# Reshaping a nanobody against THEP1

The target was the nucleoside-triphosphatase THEP1 from Metallosphaera sedula: MQNSPWFKENPLRLFITGRPGVGKTTLIKGLVSELRELKIAGFYTEEVRERGERTGFLFVVIGDGSCPLASTKPIGKERVGRYFVVDSLTLLPQVKQRLEVADLVIMDEIGPMEKKIGDLWKLIQGVLSSNKPVVASVHRSMNIEGKRYELTPVNRDRVREDILNEIRRYFGTKQDTFSL

The starting nanobody, numbered sequentially along its chain: EVQLVESGGGLVQPGGSLRLSCAASGFTLENYRVSWVRQAPGKGLEWIGRIFAGGPTAYNPSLKSLVTISRDNSKNTLYLQMNSLRAEDTATYYCATIYYDFSGNTAREYWGQGTTVTVSS

The two are predicted to dock like this:
């Protein structure tokens, strides 16, 4: 089976980088809404704010609920900057199940917080070593092989369209793509 | 027990058409990406195309105009329609899928036994 489709396929790897607050999550959510014909699984990281001040993050499972990821309160043993990260994610089993049958995997973000959570990091590495197509936002510190797009305030629309075209070419859902 | 079984192969004349079937058991075909792959005598594996769980299809660009992949979820069966067949399409045709288990970070390939198509006058 060394010559199986599994080993010959170059899986889609599209990574979005950029400064915090540049709109990475907004772009990724827009992609998901544009690609409803696909079974999409994965997660978002959403900020928690109190009176305008960021106090933590939620782990949001696509098609499911959310749970705490990190907080300024000591909700776990590990830290990234001023945030304590959870020791484990209560929704990890749900995201694993959805990933097993997904056409496209969305991960927002692959970053230091996610790396501190051992079971989550193991899952991320398993997905990246698989043939599953992945679109992810990636923290600048992460050295992961894939096509990278640096998101800025002036290139958001172009990056979105480029990513959509790549996705649709891969899945054969756009008639004018030359690679079906 | 996960199983894929191809059928519908046989002898066909050049220019003819043939529809191959891939019956799945032990899993729900609709939940998995499934590929058609072929192997001509003395040659390596050639990917034909796939259907994704959501329904979109993708094809080898060199074969795109000649083949169509479809799925009947009520019969848990995948199809490969082939048209305008030529001698070079003589091959054993397989359906295959990858089953992922991210709890153990493992993946297993499942292949059918293959069905043989011979294009000859």
């Amino acid at each position: 089976m060394q010559n199986s489709p599994w080993f010959k396929e170059n899986p889609l790897r599209l990574f979005i980088t950029g400064r915090p607050g540049v709109g990475k999550t907004t772009l990724i959510k827009g992609l998901v809404s544009e690609l409803r014909e696909l079974k999409i699984a994965g997660f978002y990281t959403e900020e928690v704010r109190e009176r305008g001040e960021r106090t933590g993050f939620l782990f949001v499972v696509i098609g499911d609920g959310s749970c705490p990821l990190a907080s300024t309160k000591p909700i776990g043993k590990e830290r990234v900057g001023r945030y304590f990260v959870v020791d484990s994610l209560t929704l990890l089993p749900q995201v694993k199940q959805r990933l097993e049958v997904a056409d496209l995997v969305i991960m927002d973000e692959i970053g230091p917080m996610e790396k501190k959570i051992g079971d989550l990091w193991k899952l991320i590495q398993g997905v990246l070593s698989s043939n599953k197509p992945v679109v992810a936002s990636v923290h600048r510190s992460m050295n992961i092989e894939g096509k990278r797009y640096e998101l800025t305030p002036v290139n958001r629309d172009r990056v979105r369209e480029d990513i959509l075209n790549e996705i649709r070419r891969y899945f054969g859902t756009k008639q004018d793509t030359f690679s079906l | 027990e996960v199983q894929l079984v191809e059928s519908g192969g046989g002898l066909v004349q050049p220019g003819g058409s043939l529809r191959l079937s891939c019956a799945a058991s032990g899993f729900t075909l609709e939940n998995y990406r499934v590929s058609w792959v072929r192997q001509a005598p003395g040659k390596g594996l050639e990917w034909i195309g796939r259907i994704f769980a959501g329904g979109p299809t993708a094809y080898n660009p060199s074969l795109k105009s000649l083949v169509t992949i479809s799925r009947d979820n009520s019969k848990n069966t995948l199809y490969l329609q082939m048209n305008s067949l030529r001698a070079e399409d003589t091959a054993t045709y397989y359906c295959a899928t990858i089953y992922y288990d991210f709890s153990g970070n493992t993946a297993r390939e499942y292949w059918g036994q293959g069905t043989t198509v011979t294009v000859s006058s």

Every structure and binding outcome here was predicted, not measured.

## First contacts in the three loops

The first mutant combined N31V and R33D in CDR1. Binder N31 had hydrogen-bonded to target K39 and rested against V101, while binder R33 had hydrogen-bonded to target Y170. This binder was predicted to fall far short of the starting design. It had no reliable pose, so the cause was unclear, though both substitutions replaced a hydrogen-bonding side chain.

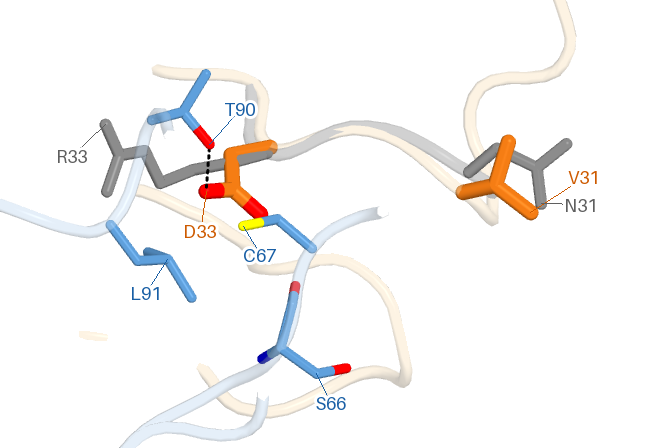
N31V and R33D near target S66, C67, T90 and L91, with the old binder overlaid on the new pose, old side chains gray, new ones orange and target residues blue. Only one of the repeated predictions is pictured each time, with dashes for its possible hydrogen bonds; the text follows the consensus of the predictions, so the two can differ.

In CDR2, F52L and P56I replaced a ring lying against target D103, Y170 and F171, and a proline touching target L38 and T173. The computed verdict was detrimental. The isoleucine added target E37, but the leucine lost Y170, suggesting that it covered the aromatic patch less well.

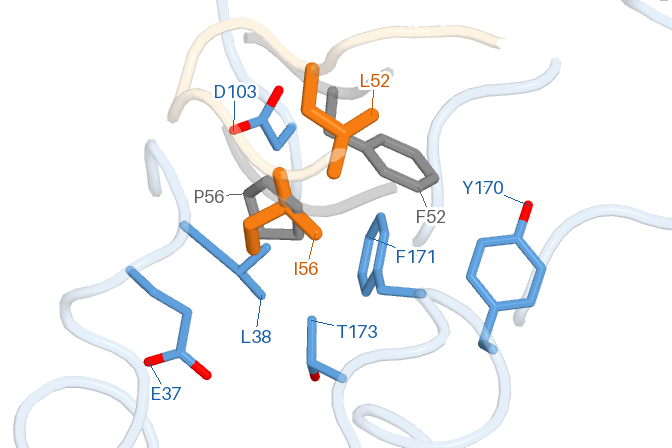
F52L and P56I beside target E37, L38, D103, Y170, F171 and T173.

F102W and N105E changed CDR3. Binder F102 had nestled among target L99, E100, L123, G126, V127, S130 and K132, and binder N105 had hydrogen-bonded to the backbone of target K122. With these substitutions, the complex was predicted to form far less readily. No dependable pose emerged. Tryptophan may have been too bulky, or glutamate unable to replace the hydrogen bond.

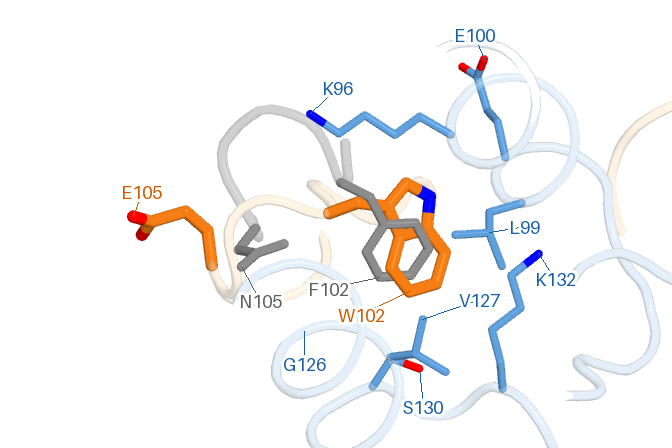
F102W and N105E near target L99, E100, G126 and V127.

N31D added a negative charge where the binder's asparagine had met target K39 and V101. It left the nanobody a stronger predicted binder and became the running best. Aspartate kept the V101 contact and formed a salt bridge with K39, probably gaining by complementing the lysine's charge with little change in shape.

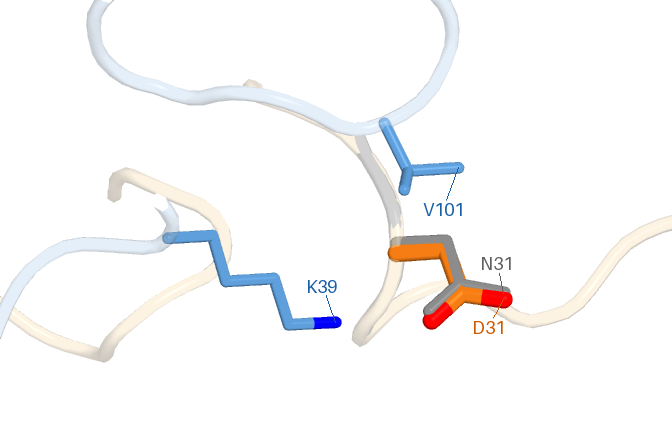
N31D beside target K39 and V101.

## Around CDR2 and the target's aromatic patch

F52L returned with D101N. Binder F52 had touched target D103, Y170 and F171, while D101 in CDR3 had sat near the like-charged target E100. The mutant was predicted to underperform the running best. Its pose shifted, the asparagine only grazed E100, and the leucine again lost Y170. Poorer packing may have outweighed any relief from repulsion.

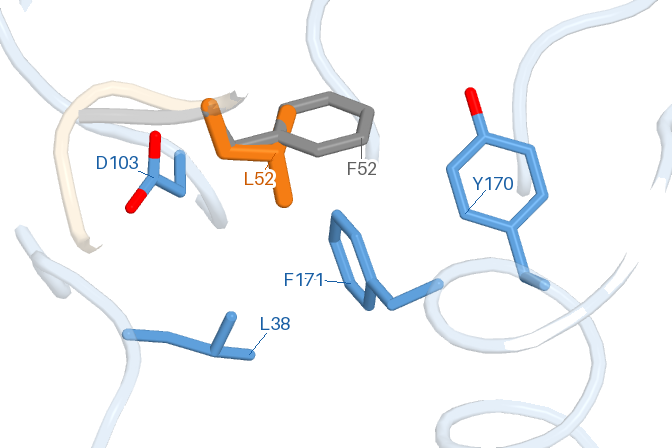
F52L among target L38, D103, Y170 and F171.

G54K and P56H altered CDR2, where the glycine's backbone had hydrogen-bonded to target D103 and the proline had touched target E37, L38 and T173. The prediction judged the pair severely detrimental. There was no credible pose to inspect, but this turn may depend on glycine's backbone freedom, proline's rigidity or both.

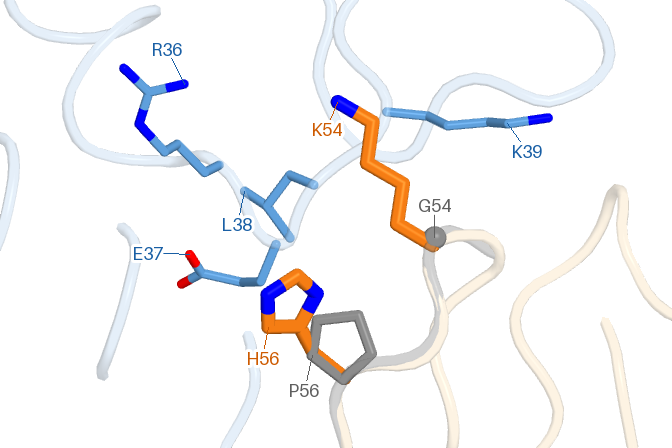
G54K and P56H near target R36, E37, L38 and K39, with the old binder overlaid on the new pose.

G55N and E109K replaced a CDR2 glycine that had brushed target E37 and a CDR3 glutamate that had leaned on target F7. Upon these changes, the modelled complex formed much less readily. With no settled pose, the effects of losing a glycine and reversing a charge could not be separated.

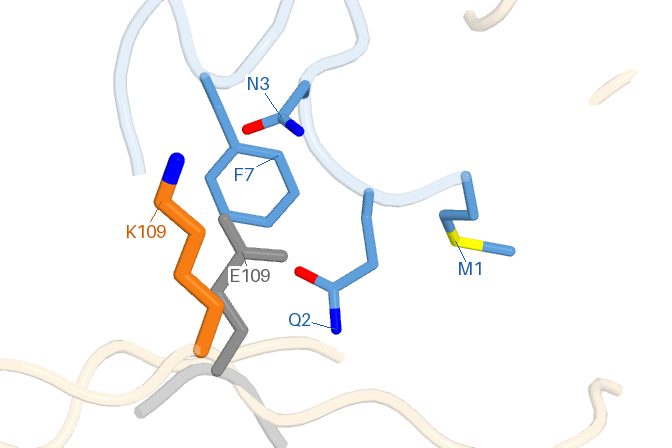
E109K near target M1, Q2, N3 and F7.

F52W enlarged the CDR2 ring facing target D103, Y170 and F171, while A58K lengthened a side chain that had scarcely reached the latter two. The pair made a stronger predicted binder and was carried forward. Tryptophan kept the packing and hydrogen-bonded to the backbone of target F171. Lysine bonded to the backbone of target Y170 and touched G172. Either new hydrogen-bond donor, or both, could explain the gain.

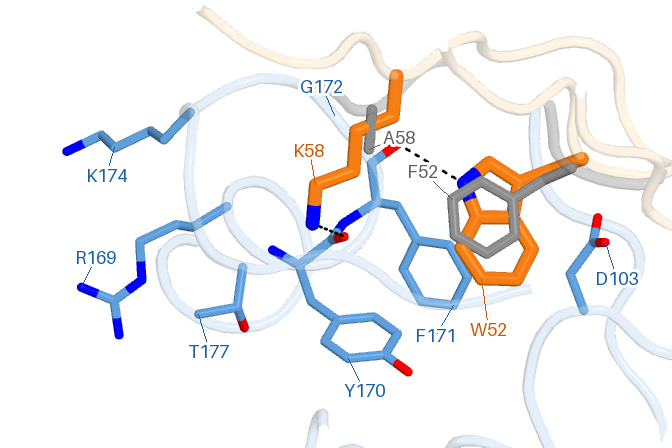
F52W and A58K beside target D103, Y170, F171 and G172.

## Polar contacts in CDR1 and CDR3

D31L and D101N removed two binder charges, one paired with target K39 and the other close to target E100. This binder was predicted to trail the running best. Leucine still touched target V101, and asparagine hardly met E100. The salt bridge was gone, a likely cost given the earlier result with N31D alone.

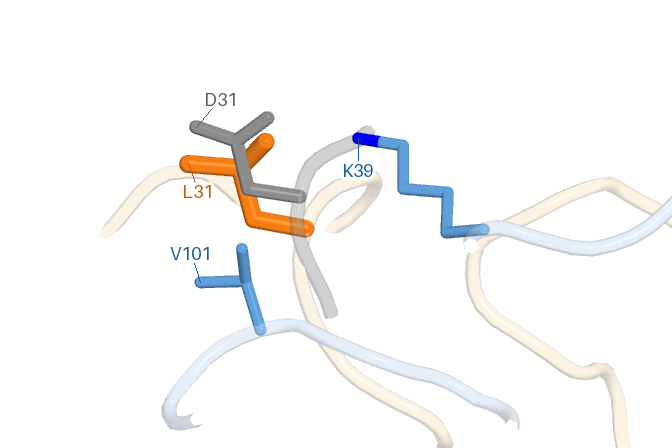
D31L beside target K39 and V101.

Y99I and Y100H replaced adjacent CDR3 tyrosines. Y99 had made no lasting target contact, whereas Y100 had touched target E100, N131 and K132 and hydrogen-bonded to N131. The computed verdict was beneficial, and both joined the running best. Isoleucine likewise found no steady partner and histidine kept only K132, although binder S35 gained contact with target W6. These contacts did not readily explain the improvement.

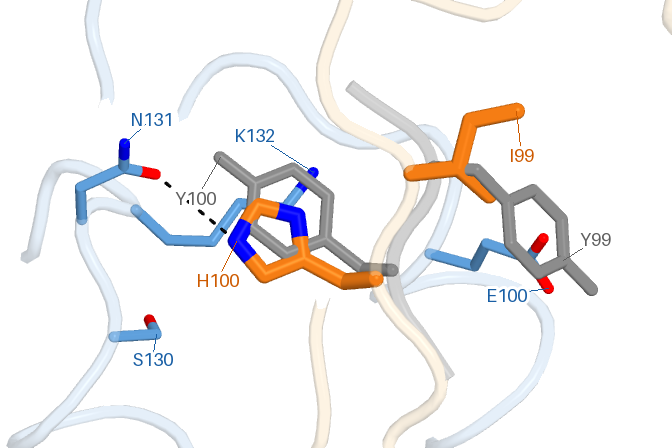
Y99I and Y100H with target E100, S130, N131 and K132.

## Side-chain packing in CDR2

W52L and K58A shortened the binder residues that had hydrogen-bonded to the target backbone at F171 and Y170. With both changes, the complex was expected to form far less readily. Both bonds vanished, leucine lost target P133 and Y170, and alanine only skimmed the surface. Binder R50 also lost its salt bridge to target E9. The patch seemed to need broad packing, backbone bonds or both.

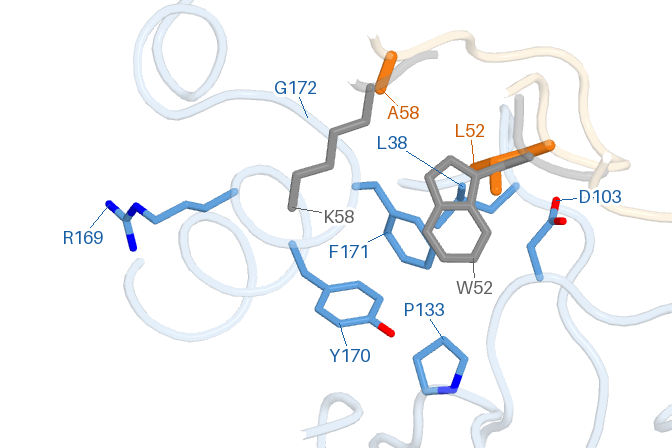
W52L and K58A among target D103, P133, Y170, F171 and G172.

P56I, now alone, replaced the proline resting on target E37 and T173. It left the nanobody a weaker predicted binder. Isoleucine kept both partners, but contacts elsewhere slipped, including a backbone hydrogen bond from binder E30 to target K39. Proline may have mattered mainly for the loop's shape.

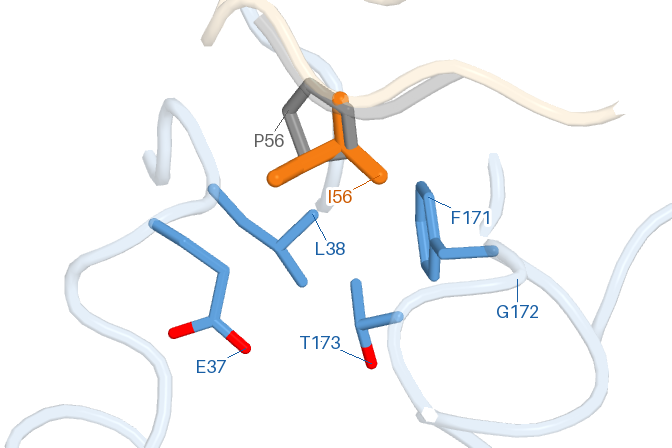
P56I near target E37, L38 and T173.

## Along CDR3

S103D placed a negative charge where the binder's serine had barely reached target K96. The mutant was predicted to roughly match the running best and was not kept. A salt bridge to K96 did form, but perhaps only repaid the cost of taking water away from the charges.

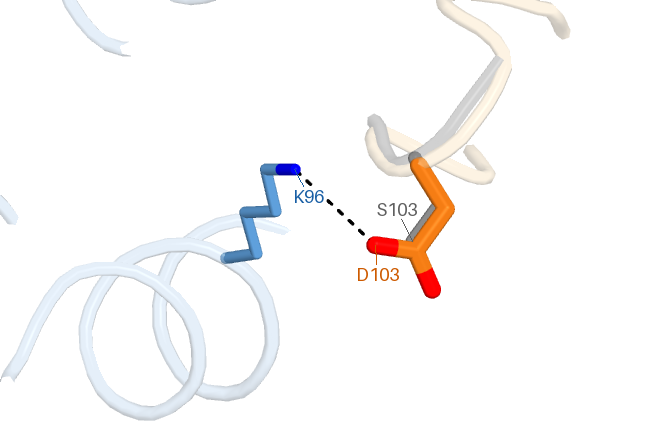
S103D beside target K96.

A96V enlarged a binder alanine that had sat against target W6. The prediction rated it inconsequential, and alanine stayed. Valine touched the same tryptophan while other contacts came and went, suggesting room for extra bulk but no net reward.

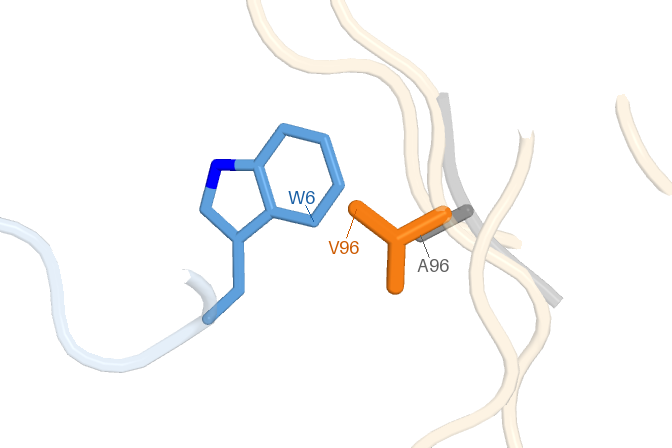
A96V beside target W6.

N105S shortened the binder asparagine that had bonded to the backbone of target K122 and touched G126. In the prediction, the complex probably formed less readily. Serine held no steady target contact, plausibly because it was too short to reach.

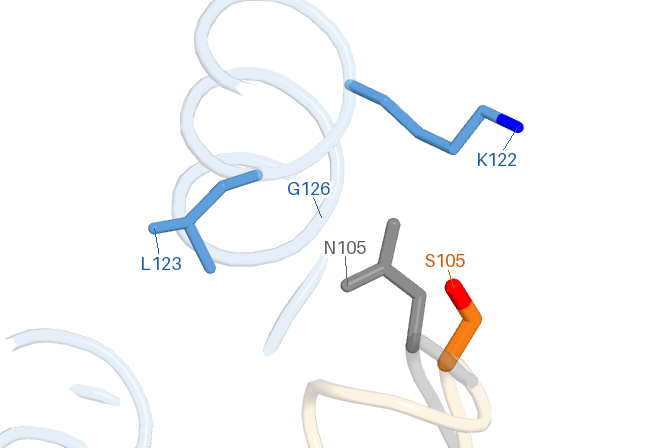
N105S near target K122, L123 and G126.

## The CDR2 turn

A53W put a large ring where the binder's alanine had tucked against target K39, with its backbone bonded to target D103. It left the nanobody a far weaker predicted binder. No trustworthy pose remained, and crowding at this close approach was a plausible cause.

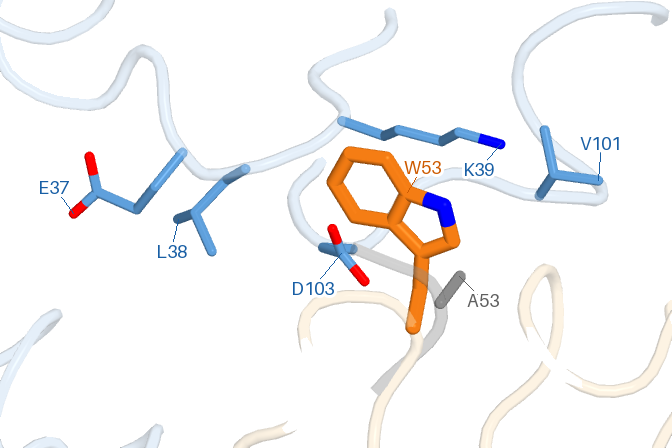
A53W near target E37, L38, K39, V101 and D103.

## The whole interface

The best design carried N31D, F52W, A58K, Y99I and Y100H. It had a confidently modelled interface and was predicted to bind far better than the start.

Its sequence: EVQLVESGGGLVQPGGSLRLSCAASGFTLEDYRVSWVRQAPGKGLEWIGRIWAGGPTKYNPSLKSLVTISRDNSKNTLYLQMNSLRAEDTATYYCATIIHDFSGNTAREYWGQGTTVTVSS

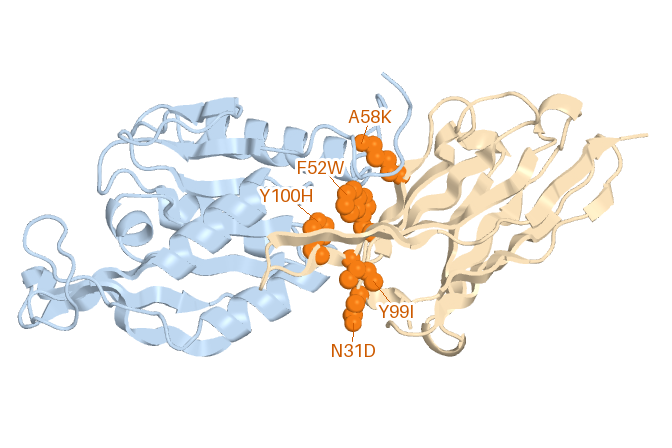
The final complex, with the target pale blue, the binder pale orange and side chains that differ from the start as orange spheres.

The predictions favor a binder with aspartate at position 31 facing target K39, the only gain traced to a single substitution. Against target Y170 and F171, they favor binder W52 and K58 together, a broad ring and a long side chain that both bond to the target backbone. Between those positions, they favor keeping the compact turn of A53, G54, G55 and P56, although the glycines were changed only alongside other residues.

In CDR3, the preferred binder keeps F102 against target L99, L123 and V127, and probably needs the reach of its N105 amide. Binder I99 and H100 are favored as a pair, for unclear reasons.

The predictions argue against bulk at binder position 53 and against giving up proline at 56. Every mutant with leucine at 52 or a hydrophobic residue at 31 also fared worse, though each had a second substitution. An added salt bridge is no guarantee of a gain: pairing with target K39 improved predicted binding, while pairing with target K96 made no clear difference.